The target is a Mu transposase domain-containing protein from Bacillaceae. Its site is a largely hydrophobic helical surface bordered by loops and short strands that carry several charged residues.

Target sequence: MGERFLQEKQQLLPIIGTHPCARKVRASVNSLSLVNFETNAYSVPTRYAGRKDAQINAYVNHIEINIDGNCVAKHERSYEKLQEIFEVDHYLDELERKPRSIQHARPVRRANLPPSYQEFYKRSLSKYGHGKEFIKLLKLHREFTMETVERAVASCVKEQLYTADSVRHYLYLMTQPEATKPAPIKYEMEQSVTVKAPTFSPYDQLLQKGRYIH

Starting minibinder, 73 residues: SSEIRALLRGARAALRESRDGAIRRVLIVMIRQLEQYDRRERAGKRLSPRERRAQRRVNDIVKLFVAFLANLN

Folding the sequences together gives this model.
Amino acid sequence: MGERFLQEKQQLLPIIGTHPCARKVRASVNSLSLVNFETNAYSVPTRYAGRKDAQINAYVNHIEINIDGNCVAKHERSYEKLQEIFEVDHYLDELERKPRSIQHARPVRRANLPPSYQEFYKRSLSKYGHGKEFIKLLKLHREFTMETVERAVASCVKEQLYTADSVRHYLYLMTQPEATKPAPIKYEMEQSVTVKAPTFSPYDQLLQKGRYIH
Amino acid sequence: SSEIRALLRGARAALRESRDGAIRRVLIVMIRQLEQYDRRERAGKRLSPRERRAQRRVNDIVKLFVAFLANLN
Repeated sequence: MGERFLQEKQQLLPIIGTHPCARKVRASVNSLSLVNFETNAYSVPTRYAGRKDAQINAYVNHIEINIDGNCVAKHERSYEKLQEIFEVDHYLDELERKPRSIQHARPVRRANLPPSYQEFYKRSLSKYGHGKEFIKLLKLHREFTMETVERAVASCVKEQLYTADSVRHYLYLMTQPEATKPAPIKYEMEQSVTVKAPTFSPYDQLLQKGRYIH
Repeated sequence: SSEIRALLRGARAALRESRDGAIRRVLIVMIRQLEQYDRRERAGKRLSPRERRAQRRVNDIVKLFVAFLANLN
């Protein structure tokens, strides 16, 4: 009796330490680019809308959505009911690739867009021939407060810098410890993007760069 | 809150004017997200500090996107 118990215990330890705890479920992507899992809906990039071959890998604190063997989205897993969990980047990325798509809505003139943002858009459009930099600027508001981003944009405009990468550099300088106060620097981060891949921590929601601050 | 309802009014107005499918998808998502925030608030649910920050960030993006659409030629 005791001998068998010890042997079973020894045999199980290596397996327990390496076993993934993912539940796998097949799902379809609806016309709003959502997949359903346990009464909740989770977004994927809009190019996958209408696909019927999504696979959800559900872990304790997050889910991964795979299409054609590639992970196309990661979300914090919700145990609430009837929630729709959107990653705004899934929808803004389509606009970034289709700048002409933004020409048709005019609900209110001067509807609270800060003057520095208006100048940023105007000058970036004039200089680069597209509106992509403003869409990229919107995406920075997932990581930083509006007050902080607005100050960074104002600084960029003052230095005649009209790219979202320049704004991001100012944001990092503004949030650095005192010892990193910069010498005056004119950054223009052309097409170079060194943003880390989206990260997802099952335990610490504050570390998910794609959904919230930092 | 009055901010969420104001953002909903702006986003819904922008949706009525929009003909582009990609813009409409963004606005529909924003409206549904704001409607969830409004329901949660009216249900009296308390938000953790992380949830409050996430909601603030979405509110700011909606505000700026709608204002941006209003400023296009």

Every structure and outcome described here was computed, and none was measured.

The starting design, the first template, engaged the target mainly through its second and third helices. Helix 2 lay across target Phe86, Tyr91 and Leu95, while helix 3 ran from target His141 and Leu138 toward Tyr121 and Leu113. Each round was compared with the template, meaning the best design up to that point.

## Round 1: R40D, F65N, N73Q

Together, R40D, F65N and N73Q were predicted to be strongly deleterious, and the template was kept. In the binder, Arg40 on helix 2 had hydrogen-bonded to target Gln83, Phe65 on helix 3 had rested against target Leu95 and Leu138, and the terminal Asn73 had only grazed the surface. The variant could not be placed reliably. A polar asparagine facing leucines is a plausible cause, but the changes were not separated.

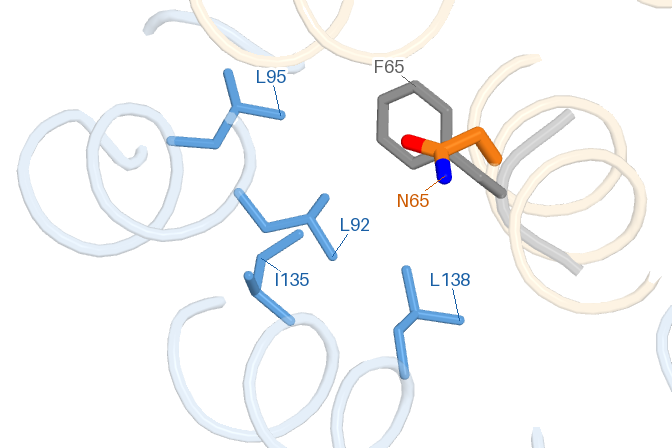
F65N laid onto the template's pose, with the old side chain gray, the new one orange, and target Leu92, Leu95, Ile135 and Leu138 blue. In every panel, a dashed line is a polar contact in that particular model; the text goes by what most predictions agree on, which may be fewer bonds.

## Round 2: V66L

Computed binding went up with V66L, and this variant became the template. Neither valine nor leucine at this helix 3 position held a steady contact with the target, so the contacts do not explain the gain. Leucine's greater preference for helices may have contributed.

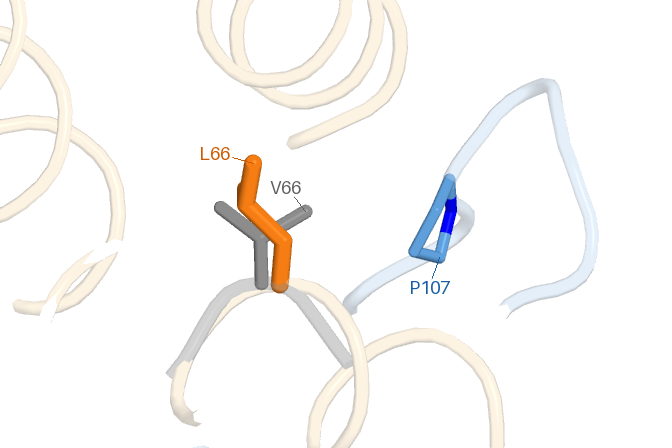
V66L, shown with target Pro107.

## Round 3: L72Q

L72Q was predicted to be deleterious and was dropped. Binder Leu72, at the end of helix 3, had packed against target Ile102 and Tyr121. Glutamine stayed against Tyr121 and hydrogen-bonded to it and to the Ile102 backbone, but the pose shifted and binder Glu17 lost contact with target Val108. The new bonds apparently did not repay the cost of putting an amide in a hydrophobic spot.

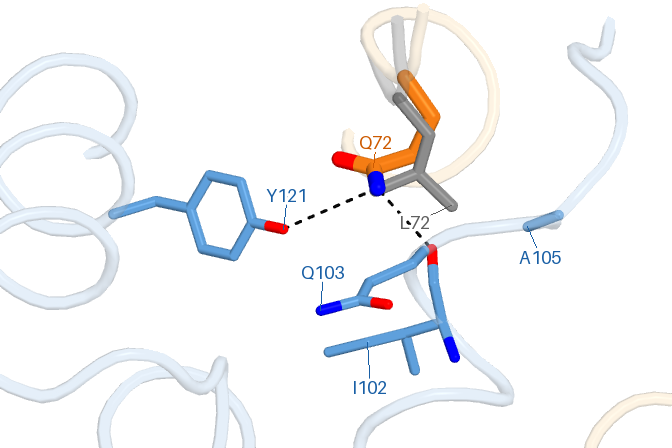
L72Q with target Ile102 and Tyr121, the old binder laid onto the new pose.

## Round 4: R25N

With R25N, computed binding went down, so the arginine stayed. Binder Arg25 on helix 2 had formed a salt bridge with target Glu94, despite lying near the positive target Lys98. The shorter, uncharged asparagine made no lasting contact, suggesting that the bridge was worth more than relief from that repulsion.

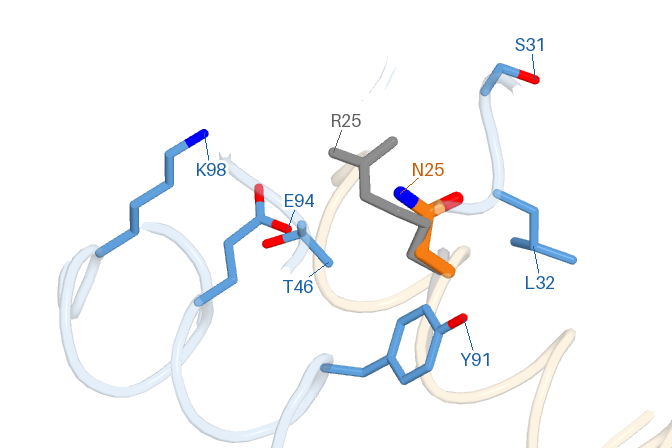
R25N, shown with target Tyr91, Glu94 and Lys98.

## Round 5: V29Y

V29Y lowered computed binding and was not kept. Binder Val29, in the middle of helix 2, had sat among target Leu32, Phe86 and Tyr91. Tyrosine retained those neighbours, reached target Thr46 and hydrogen-bonded to the Leu32 backbone. Nearby, however, binder Ala22 traded target Glu94 and Leu95 for Lys98, and binder Val26 traded target Leu92 for Glu94. The large ring probably disturbed hydrophobic packing along the helix.

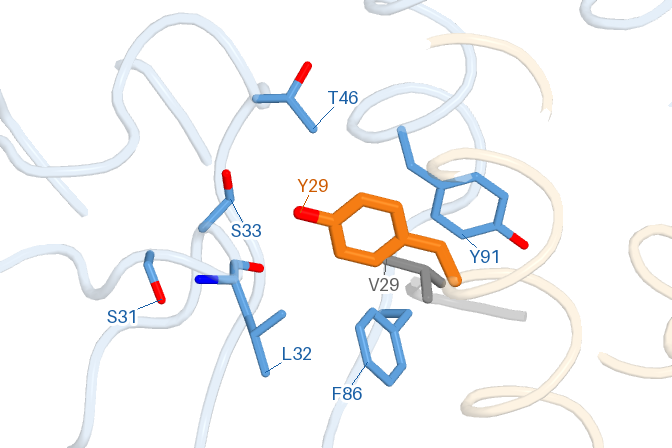
V29Y among target Leu32, Thr46, Phe86 and Tyr91.

## Round 6: R32S, L66M, F68E

Computed binding fell sharply with R32S, L66M and F68E, leaving the template unchanged. No trustworthy pose emerged. On helix 2, binder Arg32 had paired with target Glu84 and lain against Leu32 and Phe86. On helix 3, binder Phe68 had nestled among target Ile102, Tyr121 and Phe134, whereas binder Leu66 had no steady partner. A carboxylate in that aromatic pocket would be costly, although the lost salt bridge or the methionine could share the blame.

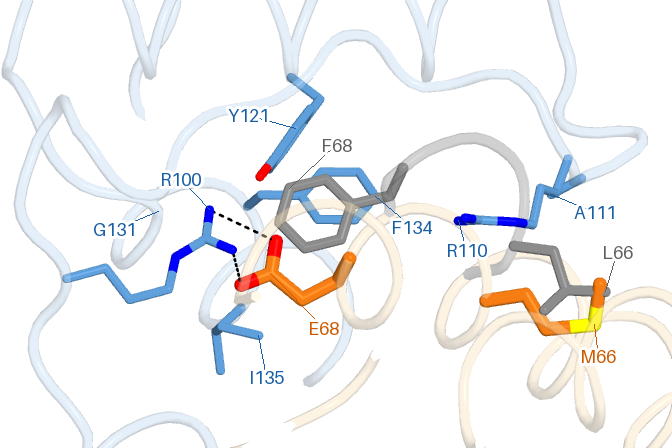
F68E and L66M, shown with target residues including Tyr121, Phe134 and Ile135.

## Round 7: R32D, L64D, N71I

The combination of R32D, L64D and N71I was predicted to be highly deleterious and was discarded. Its placement was too uncertain to assign contacts. Aspartate at binder position 32 would face target Glu84 with a like charge. On helix 3, binder Leu64 had been surrounded by target Tyr117, Leu138, His141 and Met146, an unlikely home for an acid. Binder Asn71 had hydrogen-bonded to the backbone of target Ala111, which an isoleucine side chain cannot do. Any of these could have contributed.

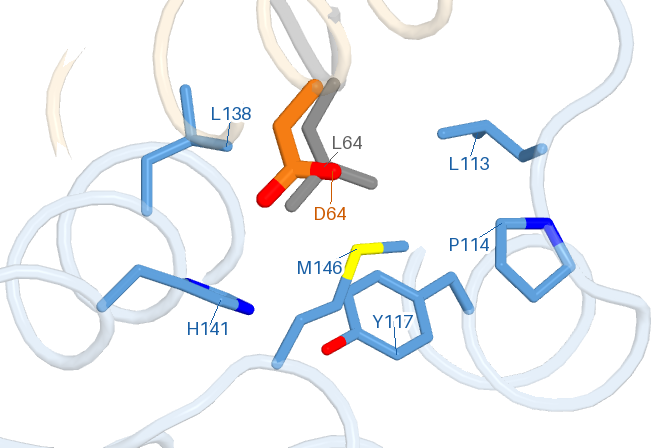
L64D laid onto the template's pose, with target Tyr117, Leu138, His141 and Met146.

## Round 8: A13V

A13V was predicted to be neutral, and the template stood. Binder Ala13 on helix 1 had touched target Val108. Valine made no persistent contact, and binder Leu72 lost its packing against target Ile102. These losses seemed tolerable, consistent with a peripheral role for position 13.

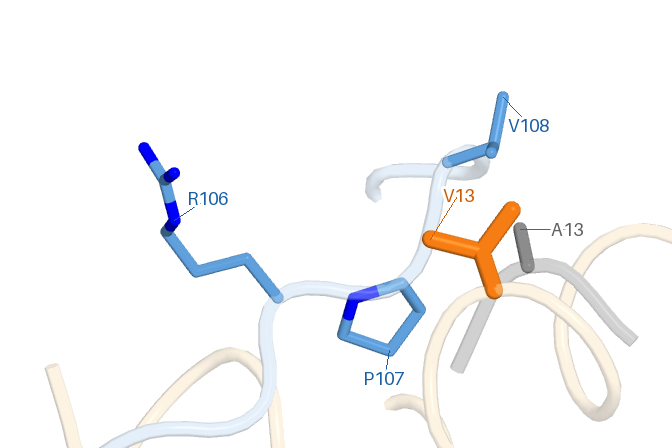
A13V, shown with target Arg106, Pro107 and Val108.

## Round 9: F65Y, A67I, N73A

F65Y, A67I and N73A sent computed binding far down, and none was carried forward. Binder Tyr65 kept target Leu95 but lost Leu138. Binder Ile67 added target Asn112 to alanine's contacts with Ala111 and Leu113, while binder position 73 had no steady contact either way. Helix 2 also loosened, its Ala22 leaving target Leu95 and its Val26 leaving target Leu92. The added hydroxyl or extra bulk on helix 3 may have spoiled the seating of both helices.

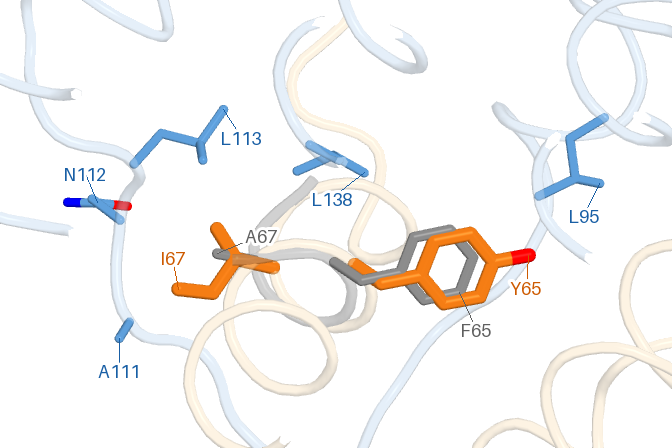
A67I and F65Y, shown with target Leu95, Ala111, Asn112, Leu113 and Leu138.

## Round 10: V26I, R40H, L66V

Computed binding held about level with V26I, R40H and L66V, so the template was retained. At binder position 26 on helix 2, isoleucine kept target Tyr91 and Leu92 but lost Leu95. Binder His40 hydrogen-bonded to target Gln83, which arginine only brushed in this template, and binder position 66 still lacked a steady partner. Because L66V undid an earlier predicted gain, the other changes may have offset a loss.

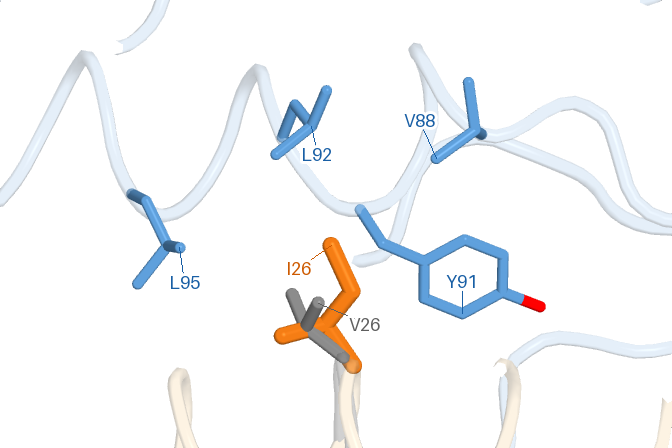
V26I, shown with target Val88, Tyr91, Leu92 and Leu95.

## Round 11: I61E

The prediction for I61E was deleterious, and isoleucine was kept. Binder Ile61 on helix 3 had leaned on target His141 and Arg142. Glutamate formed a salt bridge with Arg142 and touched target Val88, but left His141 and approached the negative target Asp89. The pose shifted, and binder Asp20 lost its hydrogen bond to target Ser101. Repulsion and displacement probably outweighed the new bridge.

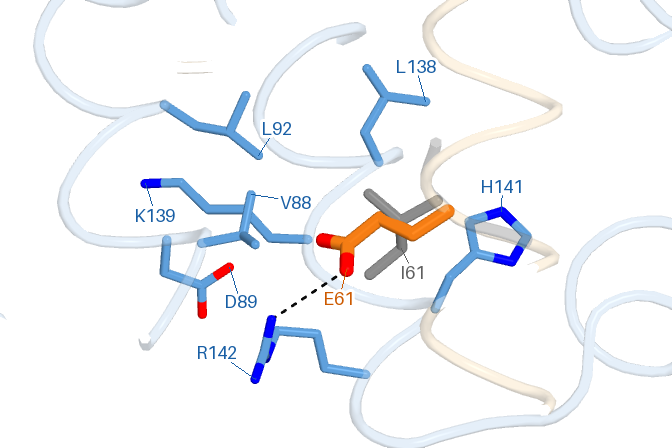
I61E, shown with target Val88, Asp89, His141 and Arg142.

## Round 12: N71Y

N71Y was predicted to be beneficial and entered the template. Binder Asn71, near the end of helix 3, had touched target Leu113 and hydrogen-bonded to the Ala111 backbone. Tyrosine gave up that bond, kept Leu113 and extended onto target Gln118, Tyr121 and Lys122. The ring's broader packing apparently more than covered the lost bond and the contacts shed by binder Glu17 and Ile28.

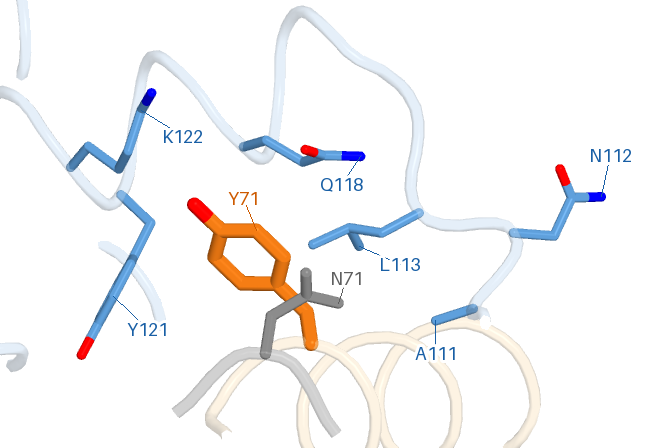
N71Y among target Leu113, Gln118, Tyr121 and Lys122.

## Round 13: I61Y, L72Q, N73Q

With I61Y, L72Q and N73Q, computed binding went down, and the set was rejected. In a shifted pose, binder Tyr61 touched target Val88 in place of His141 and Arg142. Binder Gln72 exchanged leucine's packing for a hydrogen bond to target Tyr121. Binder Gln73 only skimmed target Arg106, whereas asparagine had bonded to its backbone and packed against it and Val108. L72Q had been unfavorable alone, making it a likely contributor.

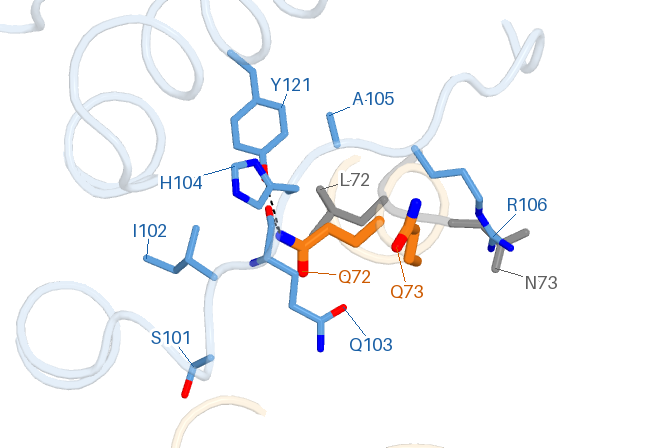
L72Q and N73Q, shown with target Ile102, Arg106 and Tyr121.

## Round 14: I23T, R57S, N73Q

With I23T, R57S and N73Q, computed binding went up, and all three joined the template. Binder position 23 on helix 2 made only glancing contacts before and after. On helix 3, binder Ser57 hydrogen-bonded to the backbone of target His141, replacing arginine's packing against Arg142, Phe144 and Thr145. Binder Gln73 lost asparagine's bond to the backbone of target Arg106 but lay along His104, Arg106 and Pro107.

The pose also moved: binder Asp20 exchanged target Ser101 for a salt bridge with Lys98, while binder Lys45 lost its bridge to target Glu80. Removing a positive charge beside target Arg142 may have helped, but no single change can be credited.

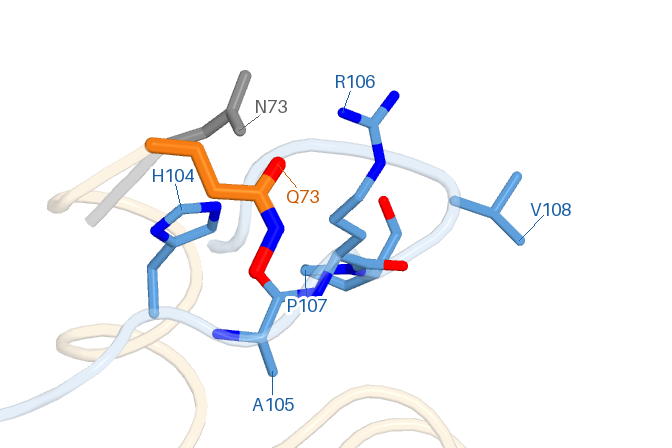
N73Q beside target His104, Arg106 and Pro107.

## Round 15: R53I, V58M, A67G

R53I, V58M and A67G, all on helix 3, were together predicted to be neutral and were not adopted. From positions that had lacked steady contacts, binder Ile53 reached target Tyr212 and binder Met58 reached target Val88. Binder Gly67 scarcely met target Leu113, against which alanine had packed. The added contacts may have been balanced by that loss and by glycine's low helix propensity.

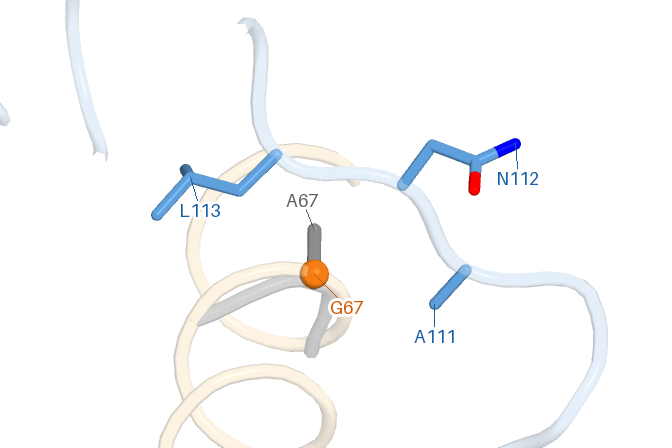
A67G, shown with target Ala111, Asn112 and Leu113.

## The resulting design

The best design came from round 14 and carried I23T, R57S, V66L, N71Y and N73Q. Its predicted binding was far better than that of the start, and its interface was modelled with confidence.

Final sequence: SSEIRALLRGARAALRESRDGATRRVLIVMIRQLEQYDRRERAGKRLSPRERRAQRSVNDIVKLFLAFLAYLQ

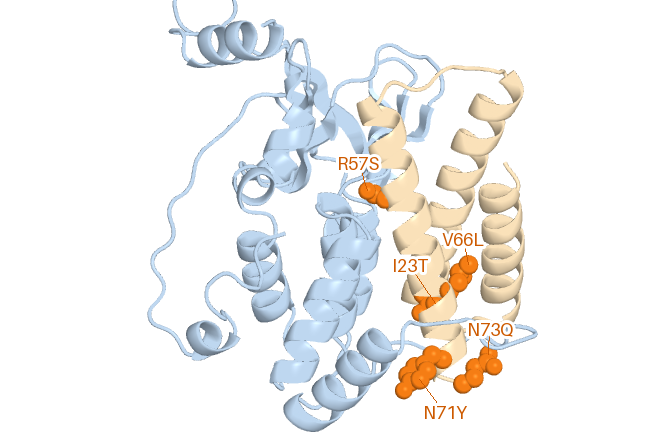
The final complex, with the target pale blue, the binder pale orange and the side chains that differ from the start as orange spheres.

## What the target wants

The predictions favored a hydrophobic face on binder helix 3, with Ile61, Leu64, Phe65, Phe68 and Leu72 covering target His141, Leu138, Leu95, Phe134, Ile102 and Tyr121. Single changes supported isoleucine over glutamate at binder position 61, leucine over glutamine at 72, tyrosine over asparagine at 71, and leucine over valine at the noncontacting position 66. The evidence for positions 64, 65 and 68, and for binder Thr23, Ser57 and Gln73, came only from combined changes.

On helix 2, the models favored compact aliphatic residues at positions 26 and 29, and arginine at 25 facing target Glu94. Binder Arg32 probably served similarly opposite target Glu84. The things to avoid were acids or small polar groups in place of the hydrophobic residues of helix 3, a bulky ring at 29, and new hydrogen bonds or salt bridges gained at the expense of existing packing.